# Single and paired changes in a minibinder against RsbX

The target is the phosphoserine phosphatase RsbX from Actinomycetes.

Target sequence: MRDNGRFGPIEWAVAGRPRPGEHSCGDLPIAIQIDHDAALFGVLDGLGHGPEAARAAHIAVDVLKDACDERLEVLVQLCHRMLSGTRGVAMTLARIDFSAGGLCWTGVGNVAANLAAKAISGVRISSSVRLTAGIVGYRIPEVTPAKVVPIRAGDLLVIATDGITDDHLDHIDFAASATAIAEQILVKHAKDTDDAMVLAARHRGIST

Starting binder sequence: SKIWRLKFAKFRYIAKIEINEREIKQDRETLKTSSDGKARARATKQIPESKQLIKENKAKLKETIAALEAEIKREQ

Co-folded model of the target and the binder:
Amino acid sequence: MRDNGRFGPIEWAVAGRPRPGEHSCGDLPIAIQIDHDAALFGVLDGLGHGPEAARAAHIAVDVLKDACDERLEVLVQLCHRMLSGTRGVAMTLARIDFSAGGLCWTGVGNVAANLAAKAISGVRISSSVRLTAGIVGYRIPEVTPAKVVPIRAGDLLVIATDGITDDHLDHIDFAASATAIAEQILVKHAKDTDDAMVLAARHRGIST
Amino acid sequence: SKIWRLKFAKFRYIAKIEINEREIKQDRETLKTSSDGKARARATKQIPESKQLIKENKAKLKETIAALEAEIKREQ
């Protein structure tokens, strides 16, 4: 899968593929502009692999599209109820408010998200989402908190499933497009044993 | 389907109520245990707002449950 776009000041791209030997990918992205003021990004990891994992992820995407204006905590709870009886998903959601310069995010399971910036020493990670244990659609804790952190021009949000190796941020070319960054991460860091998905969202500092 | 859309609406109202109830619980704990003036002021303001949202969403939930039950019966 490949997709890309621009929401206000945010250039974004996704790159992913199913587990080698599978036709269905259990990892799915979401990228939605909310009016002119914000965007919702996310990556969903359907538990297991193959068609059942893909189905759980597709249902979650449909729910998120239909309720995208809700607070992230509401979106998690809503997905949890709507995914009952499926394999469930791990999910990480991030909303960027363009004018406030805020990134609000939350994660359940093992889908990592990091806010990265170019530094003299290479890549600096300014913030990482705190993941809560659980499976959306099966069991989540009573509290799934969302946190707000600042996001500035030049910052890069990266959301990656566990099919992407932990060192995927070690060598980011901040001169490249969001599409090139997402593709490079997938090609170099996707594991042969799993579905793999990465979303990159680059704050360009100007609305286009 | 109409049943799916009504279930979606039902669970959306339930989720909103649950989040507001959680916030009231947290805000009451803040007022019980915190000396931070800004945190206490936010909690005092938020509790009545959350209560009003719960009231509104409970009314919508009741209507949605009735519509869902009627639709399930009609499709039998």
């Amino acid at each position: 899968m490949r997709d890309n776009g621009r929401f206000g000041p945010i250039e974004w791209a996704v790159a992913g593929r199913p587990r080698p030997g599978e036709h269905s990918c259990g990892d799915l992205p979401i990228a939605i502009q909310i009016d002119h003021d914000a965007a919702l990004f996310g990556v969903l990891d359907g538990l297991g692999h193959g068609p059942e994992a893909a189905r759980a992820a597709h249902i979650a995407v449909d729910v998120l599209k239909d309720a995208c204006d809700e607070r992230l905590e509401v979106l998690v709870q809503l997905c949890h109820r709507m995914l009952s009886g499926t394999r469930g998903v791990a999910m990480t959601l991030a909303r960027i408010d363009f004018s406030a310069g805020g990134l609000c995010w939350t994660g359940v399971g093992n889908v990592a998200a990091n806010l990265a910036a170019k530094a003299i020493s290479g890549v600096r990670i300014s913030s990482s989402v705190r993941l809560t244990a659980g499976i959306v659609g099966y069991r989540i804790p009573e509290v799934t908190p969302a946190k707000v952190v600042p996001i500035r021009a030049g910052d890069l949000l990266v959301i990656a499933t566990d099919g992407i190796t932990d060192d995927h941020l070690d060598h980011i070319d901040f001169a490249a497009s969001a599409t090139a960054i997402a593709e490079q991460i997938l090609v170099k860091h996707a594991k042969d044993t799993d579905d793999a998905m990465v979303l990159a969202a680059r704050h360009r500092g100007i609305s286009t | 389907s109409k049943i799916w859309r009504l279930k979606f609406a039902k669970f959306r109202y339930i989720a909103k109520i649950e989040i507001n109830e959680r916030e009231i619980k947290q805000d009451r704990e803040t007022l019980k245990t915190s000396s931070d003036g800004k945190a206490r002021a936010r909690a005092t303001k938020q509790i009545p707002e959350s209560k009003q949202l719960i009231k509104e969403n409970k009314a919508k939930l009741k209507e949605t449950i009735a519509a869902l039950e009627a639709e399930i019966k009609r499709e039998q």

All structures and binding outcomes here come from computed predictions, not from measurements.

## Step 1: R12K

In which direction does R12K shift affinity for the target?

Result: Downward; predicted affinity drops. Arg12, on the binder's first helix, forms salt bridges with target Asp69 and Glu70 and rests against Ala67, Glu70 and Leu78. Lysine still touches Glu70 and Leu78 but loses Ala67 and both bridges. Positive charge alone seems insufficient, perhaps because lysine lacks arginine's reach and broad guanidinium group. The starting design remains the baseline.

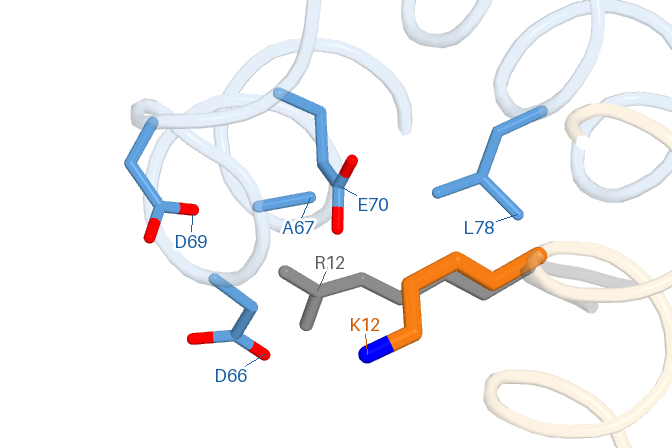
R12K near target Asp69, Glu70 and Leu78, with the old side chain in gray, the new one in orange and target residues in blue. Throughout, dashed lines are the polar contacts of just the one model drawn; the description keeps to bonds found in a majority of the models.

## Step 2: R12Y

What happens to binding when the binder carries R12Y?

Result: Binding is predicted to deteriorate sharply. The variant has no reliable placement on the target, so its contacts are unknown. A neutral aromatic ring presumably cannot replace arginine's salt bridges to the target's acidic loop. Arg12 stays.

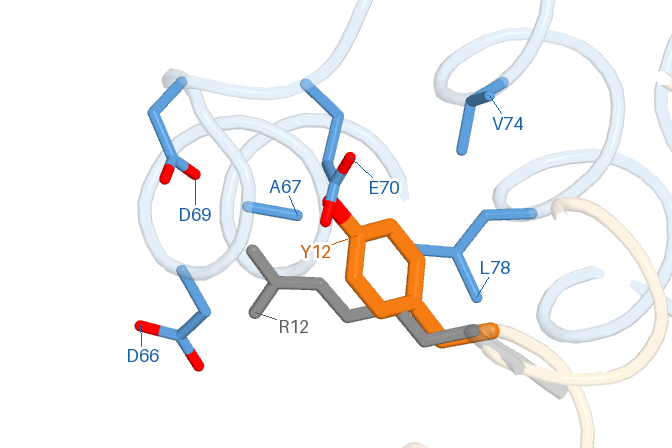
R12Y laid onto the baseline pose, beside target Asp69, Glu70, Val74 and Leu78.

## Step 3: F8Y

Would the F8Y variant bind more weakly than the baseline, or more strongly?

Result: Much more weakly, according to the prediction. Binder Phe8, a helical turn from Arg12, lies against target Val63, Asp66, Leu78 and Met82. Tyrosine keeps all but Val63. Its added hydroxyl may be costly to bury in this largely hydrophobic patch. The change is dropped.

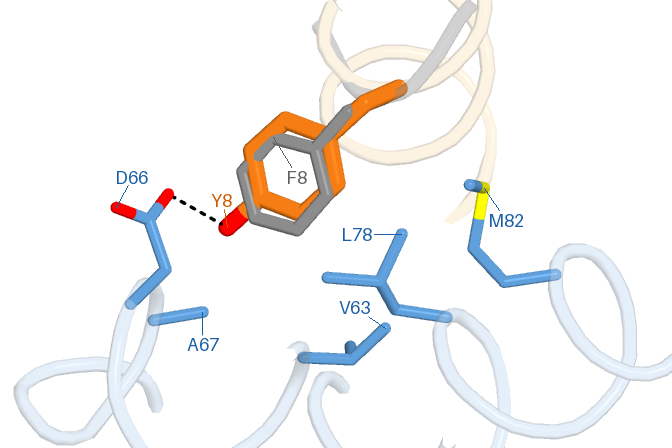
F8Y among target Val63, Asp66, Leu78 and Met82.

## Step 4: F11D and A15M

What do F11D and A15M together do to affinity?

Result: They lower predicted affinity greatly. In the baseline, binder Phe11 covers target Arg81 and Met82, while binder Ala15 fits against target Gln77 and Leu78. No dependable complex emerges for the variant. Aspartate removes a broad nonpolar surface and methionine may crowd a tight space, but their effects cannot be separated. Neither is kept.

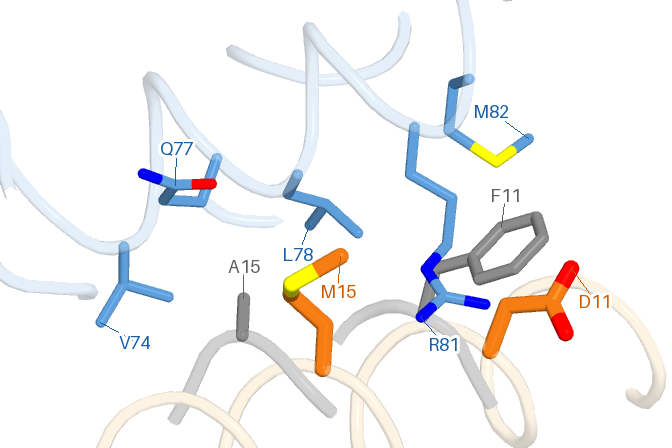
F11D and A15M with target Gln77, Leu78, Arg81 and Met82.

## Step 5: I19V

Relative to the baseline, is the I19V variant a tighter or a looser binder?

Result: Tighter, as modelled. Valine, farther along the first helix, touches target Glu73 and Val74 just as isoleucine does. Nearby, binder Glu18 and Arg22 gain hydrogen bonds to target Gln77. One reading is that the smaller side chain preserves the packing while letting the helix settle into a better position. I19V enters the baseline.

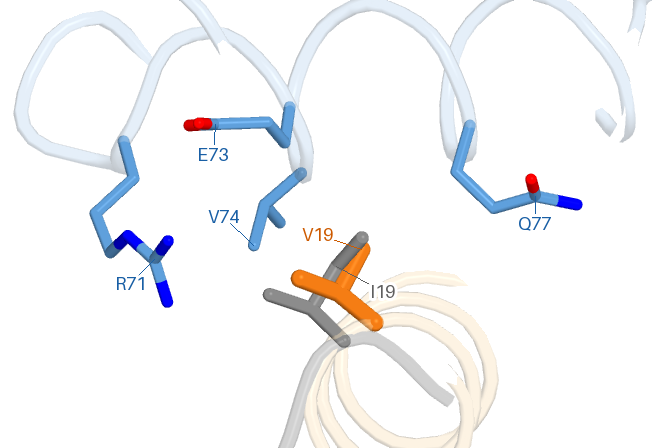
I19V beside target Arg71, Glu73, Val74 and Gln77.

## Step 6: R12Q

Which way does R12Q move affinity for the target?

Result: Downward; computed affinity falls steeply. The binder adopts a different pose, in which Gln12 touches target Gly134 and hydrogen-bonds to its backbone. The salt bridges to target Asp69 and Glu70 are gone. Glutamine is polar but uncharged, and the shift suggests that arginine helps determine where the binder sits. The baseline keeps Arg12.

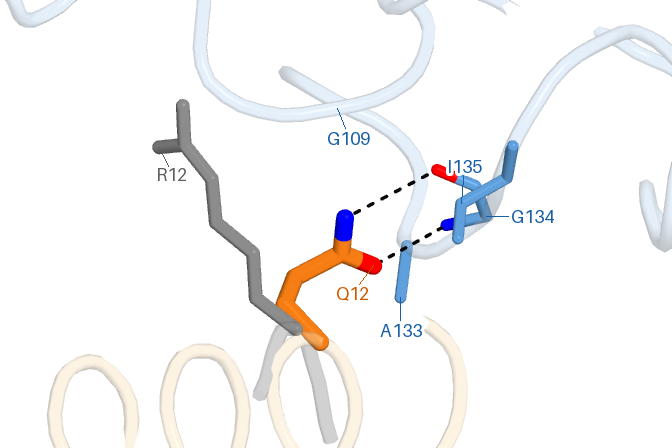
R12Q near target Ala133, Gly134 and Ile135, with the baseline binder laid onto the new pose.

## Step 7: R12W

How does binding respond when the binder carries R12W?

Result: It is expected to deteriorate severely, and the variant cannot be placed with confidence. Tryptophan offers plenty of surface for packing, but it is rigid and has no charge to pair with target Asp69 and Glu70. Size appears to be no substitute for arginine's chemistry. The change is discarded.

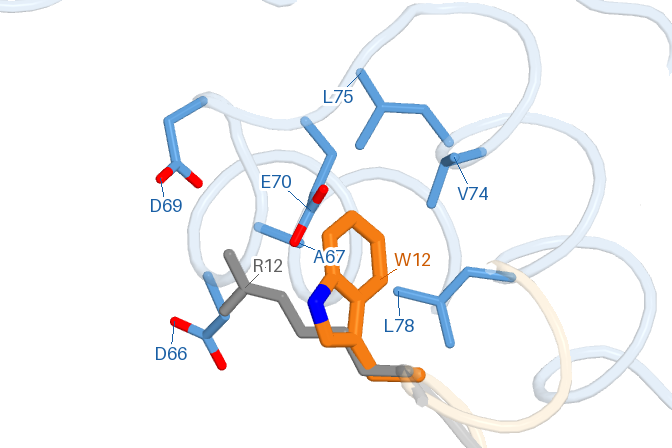
R12W superimposed on the baseline pose, near target Asp69, Glu70, Val74 and Leu78.

## Step 8: F8L

Would the F8L variant bind more weakly or more strongly than the baseline?

Result: Probably neither; predicted binding is roughly equal. In the current baseline, binder Phe8 touches target Val63, Asp66, Ala67, Leu78 and Met82. Leucine gives up Ala67 and Leu78, and binder Arg22 loses its hydrogen bond to target Gln77. That these losses cost so little suggests that nonpolar character matters more here than an aromatic ring. With no gain, Phe8 stays.

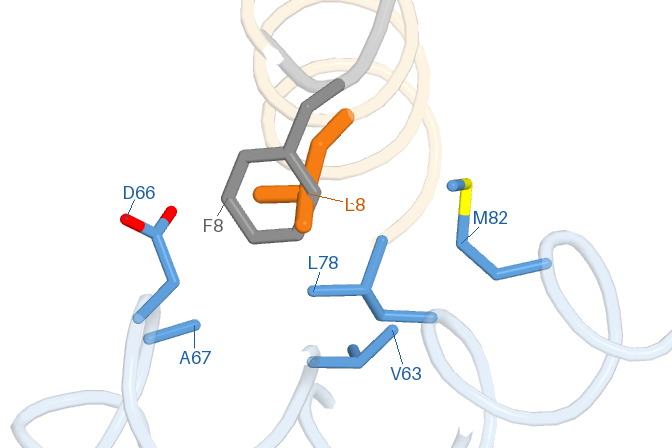
F8L with target Val63, Asp66, Ala67, Leu78 and Met82.

## Step 9: A15H and V19E

What effect do A15H and V19E have on affinity?

Result: They lower it substantially in the prediction, which yields no trustworthy pose. Binder Ala15 normally meets target Gln77 and Leu78, and binder Val19 meets target Glu73 and Val74. Histidine may be too bulky for the first site, and glutamate may be repelled by Glu73 at the second. Either or both could be responsible, and neither is carried forward.

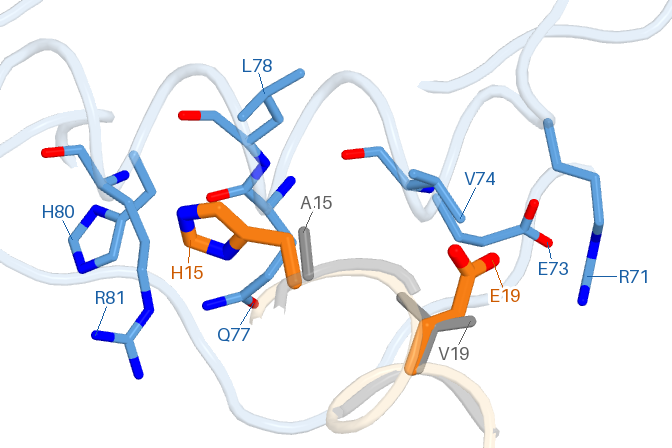
A15H and V19E laid onto the baseline pose, with target Glu73, Val74, Gln77 and Leu78.

## Step 10: R22M

Is the R22M variant a tighter or a looser binder than the baseline?

Result: Neither; modelled affinity is about the same. Binder Arg22, late in the first helix, hydrogen-bonds to target Gln77 and leans on Glu142. Methionine touches Glu142 and Val143 in that target loop, but Gln77 loses its bonds to both binder position 22 and Glu18. The added nonpolar contact may offset the lost hydrogen bonds. The baseline is unchanged.

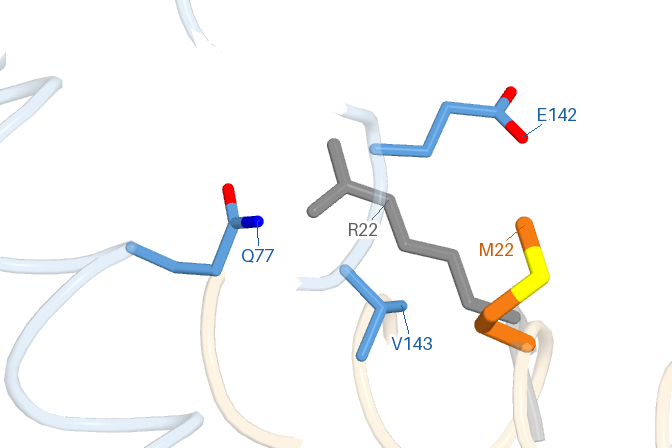
R22M beside target Gln77, Glu142 and Val143.

## Step 11: K25R

In which direction does K25R shift affinity?

Result: Neither direction; predicted affinity is essentially unchanged. Binder Lys25, toward the end of the first helix, forms a salt bridge with target Glu142, and arginine makes the same bridge. Unlike position 12, this site seems content with either positive side chain. Lys25 is retained.

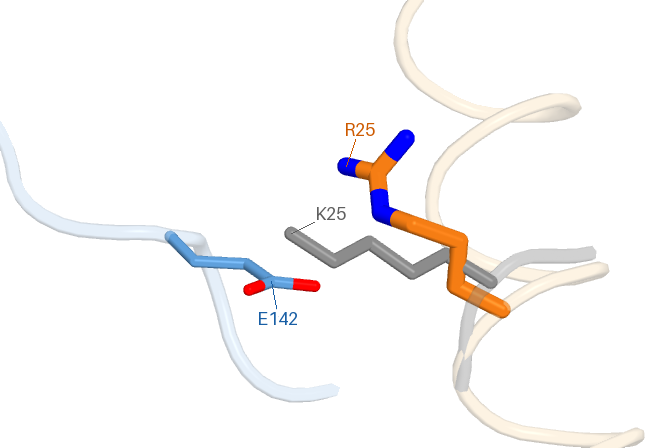
K25R next to target Glu142.

## Step 12: R12P

What happens to binding with R12P in the binder?

Result: Predicted binding deteriorates greatly, and no convincing bound arrangement appears. Proline cannot reproduce the salt bridges to target Asp69 and Glu70. It also lacks the backbone amide hydrogen that a helix relies on, so it may distort the binding helix. The change is rejected.

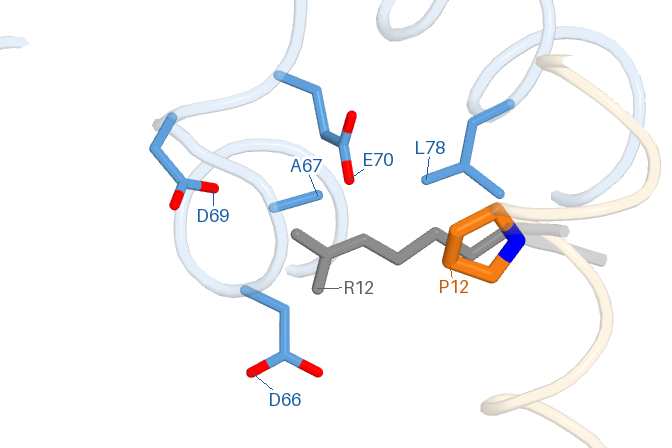
R12P with target Ala67, Asp69, Glu70 and Leu78.

## Step 13: F8E

Would F8E make binding weaker than in the baseline, or stronger?

Result: Far weaker, by prediction, with the binder's position left uncertain. In the baseline pose, glutamate would bring a negative charge among target Val63, Leu78 and Met82, and close to acidic Asp66. Together with F8Y and F8L, this suggests that the patch favors a fully nonpolar side chain. Phe8 remains.

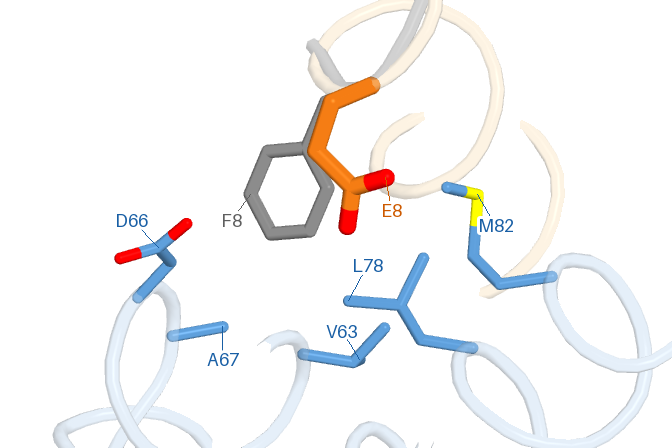
F8E overlaid on the baseline pose, among target Val63, Asp66, Leu78 and Met82.

## Step 14: R22Y and Q26M

What does combining R22Y with Q26M do to affinity?

Result: It leaves computed affinity about level. Binder Tyr22 gives up arginine's hydrogen bond to target Gln77 and lies against Glu142 and Val143. A turn along the helix, binder Gln26 touches target Val143 in the baseline, whereas Met26 makes no consistent contact. Binder Phe8 also loses touch with target Ala67. This pair alone cannot show whether both changes are neutral or cancel out, and it is not adopted.

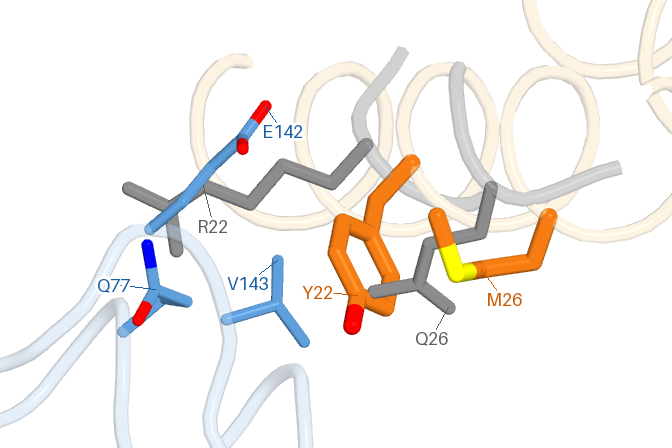
R22Y and Q26M near target Gln77, Glu142 and Val143.

## Step 15: R22Y

Relative to the baseline, does R22Y alone give a tighter or a looser binder?

Result: Tighter, in the prediction. Binder Tyr22 again trades the bond to target Gln77 for contact with Val143 while keeping Glu142, and binder Phe8 again loses target Ala67. Methionine reaches the same loop residues without a gain, so the broad, rigid ring may fit them better. Comparison with step 14 implies that Q26M cancels this benefit. R22Y joins I19V in the baseline.

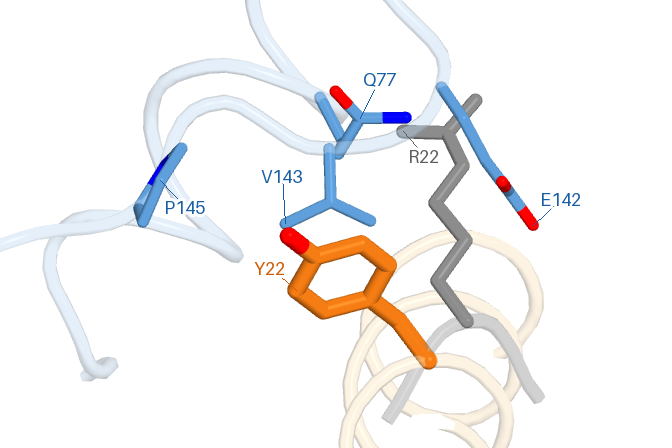
R22Y with target Gln77, Glu142, Val143 and Pro145.

## Step 16: K16R and E23D

Which way do K16R and E23D together move affinity?

Result: Upward; predicted affinity rises. Like lysine, binder Arg16 rests against target Glu70 and Val74 and forms a salt bridge with Glu70. Like glutamate, binder Asp23 pairs with target Arg71. The partners are unchanged, so the contacts do not explain the gain. The new side chains may improve the geometry of the bridges, but neither can be credited individually. Both are kept.

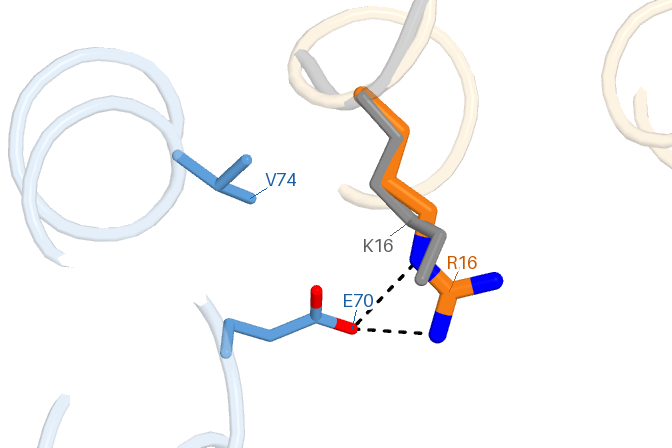
K16R beside target Glu70 and Val74.

## The resulting design and what RsbX wants

The best design carries K16R, I19V, R22Y and E23D. It is predicted to bind far better than the starting design, and its interface is modelled with confidence.

Final binder sequence: SKIWRLKFAKFRYIARIEVNEYDIKQDRETLKTSSDGKARARATKQIPESKQLIKENKAKLKETIAALEAEIKREQ

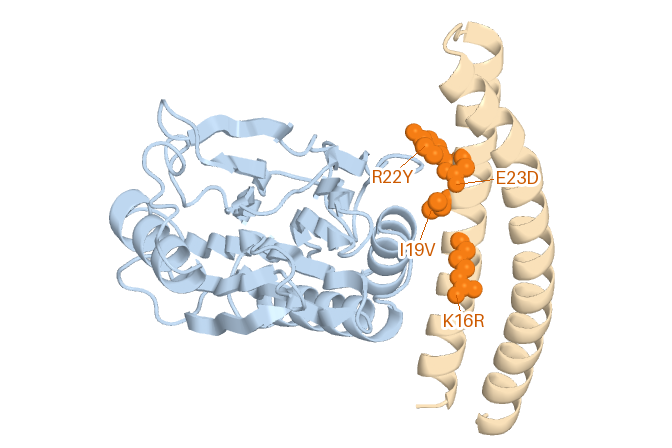
The whole final complex, with the target in pale blue, the binder in pale orange and side chains that differ from the start as orange spheres.

The predictions favor a binder that presents one helix, with a nonpolar patch near its start. Binder Trp4, Phe8 and Phe11 gather around target Met82, and Phe8 also reaches target Val63 and Leu78. Leucine serves about equally well at position 8. Farther along, the favored residues are small Ala15 against target Gln77 and Leu78, compact Val19 against target Glu73, Val74 and Val143, and aromatic Tyr22 against target Val143.

Matched charges surround this packing. Binder Arg12 bridges to target Asp69 and Glu70 and outperforms every replacement tried, even lysine. Binder Arg16, Glu18, Asp23 and Lys25 pair with target Glu70, Arg81, Arg71 and Glu142, respectively, and arginine also suits position 25. Binder Glu18 adds a hydrogen bond to target Gln77.

The predictions argue against replacing Arg12, putting a hydroxyl or negative charge at position 8, or adding Q26M alongside Tyr22. They also disfavor a larger residue at position 15 combined with an acidic one at 11 or 19, although those changes are tested only in pairs.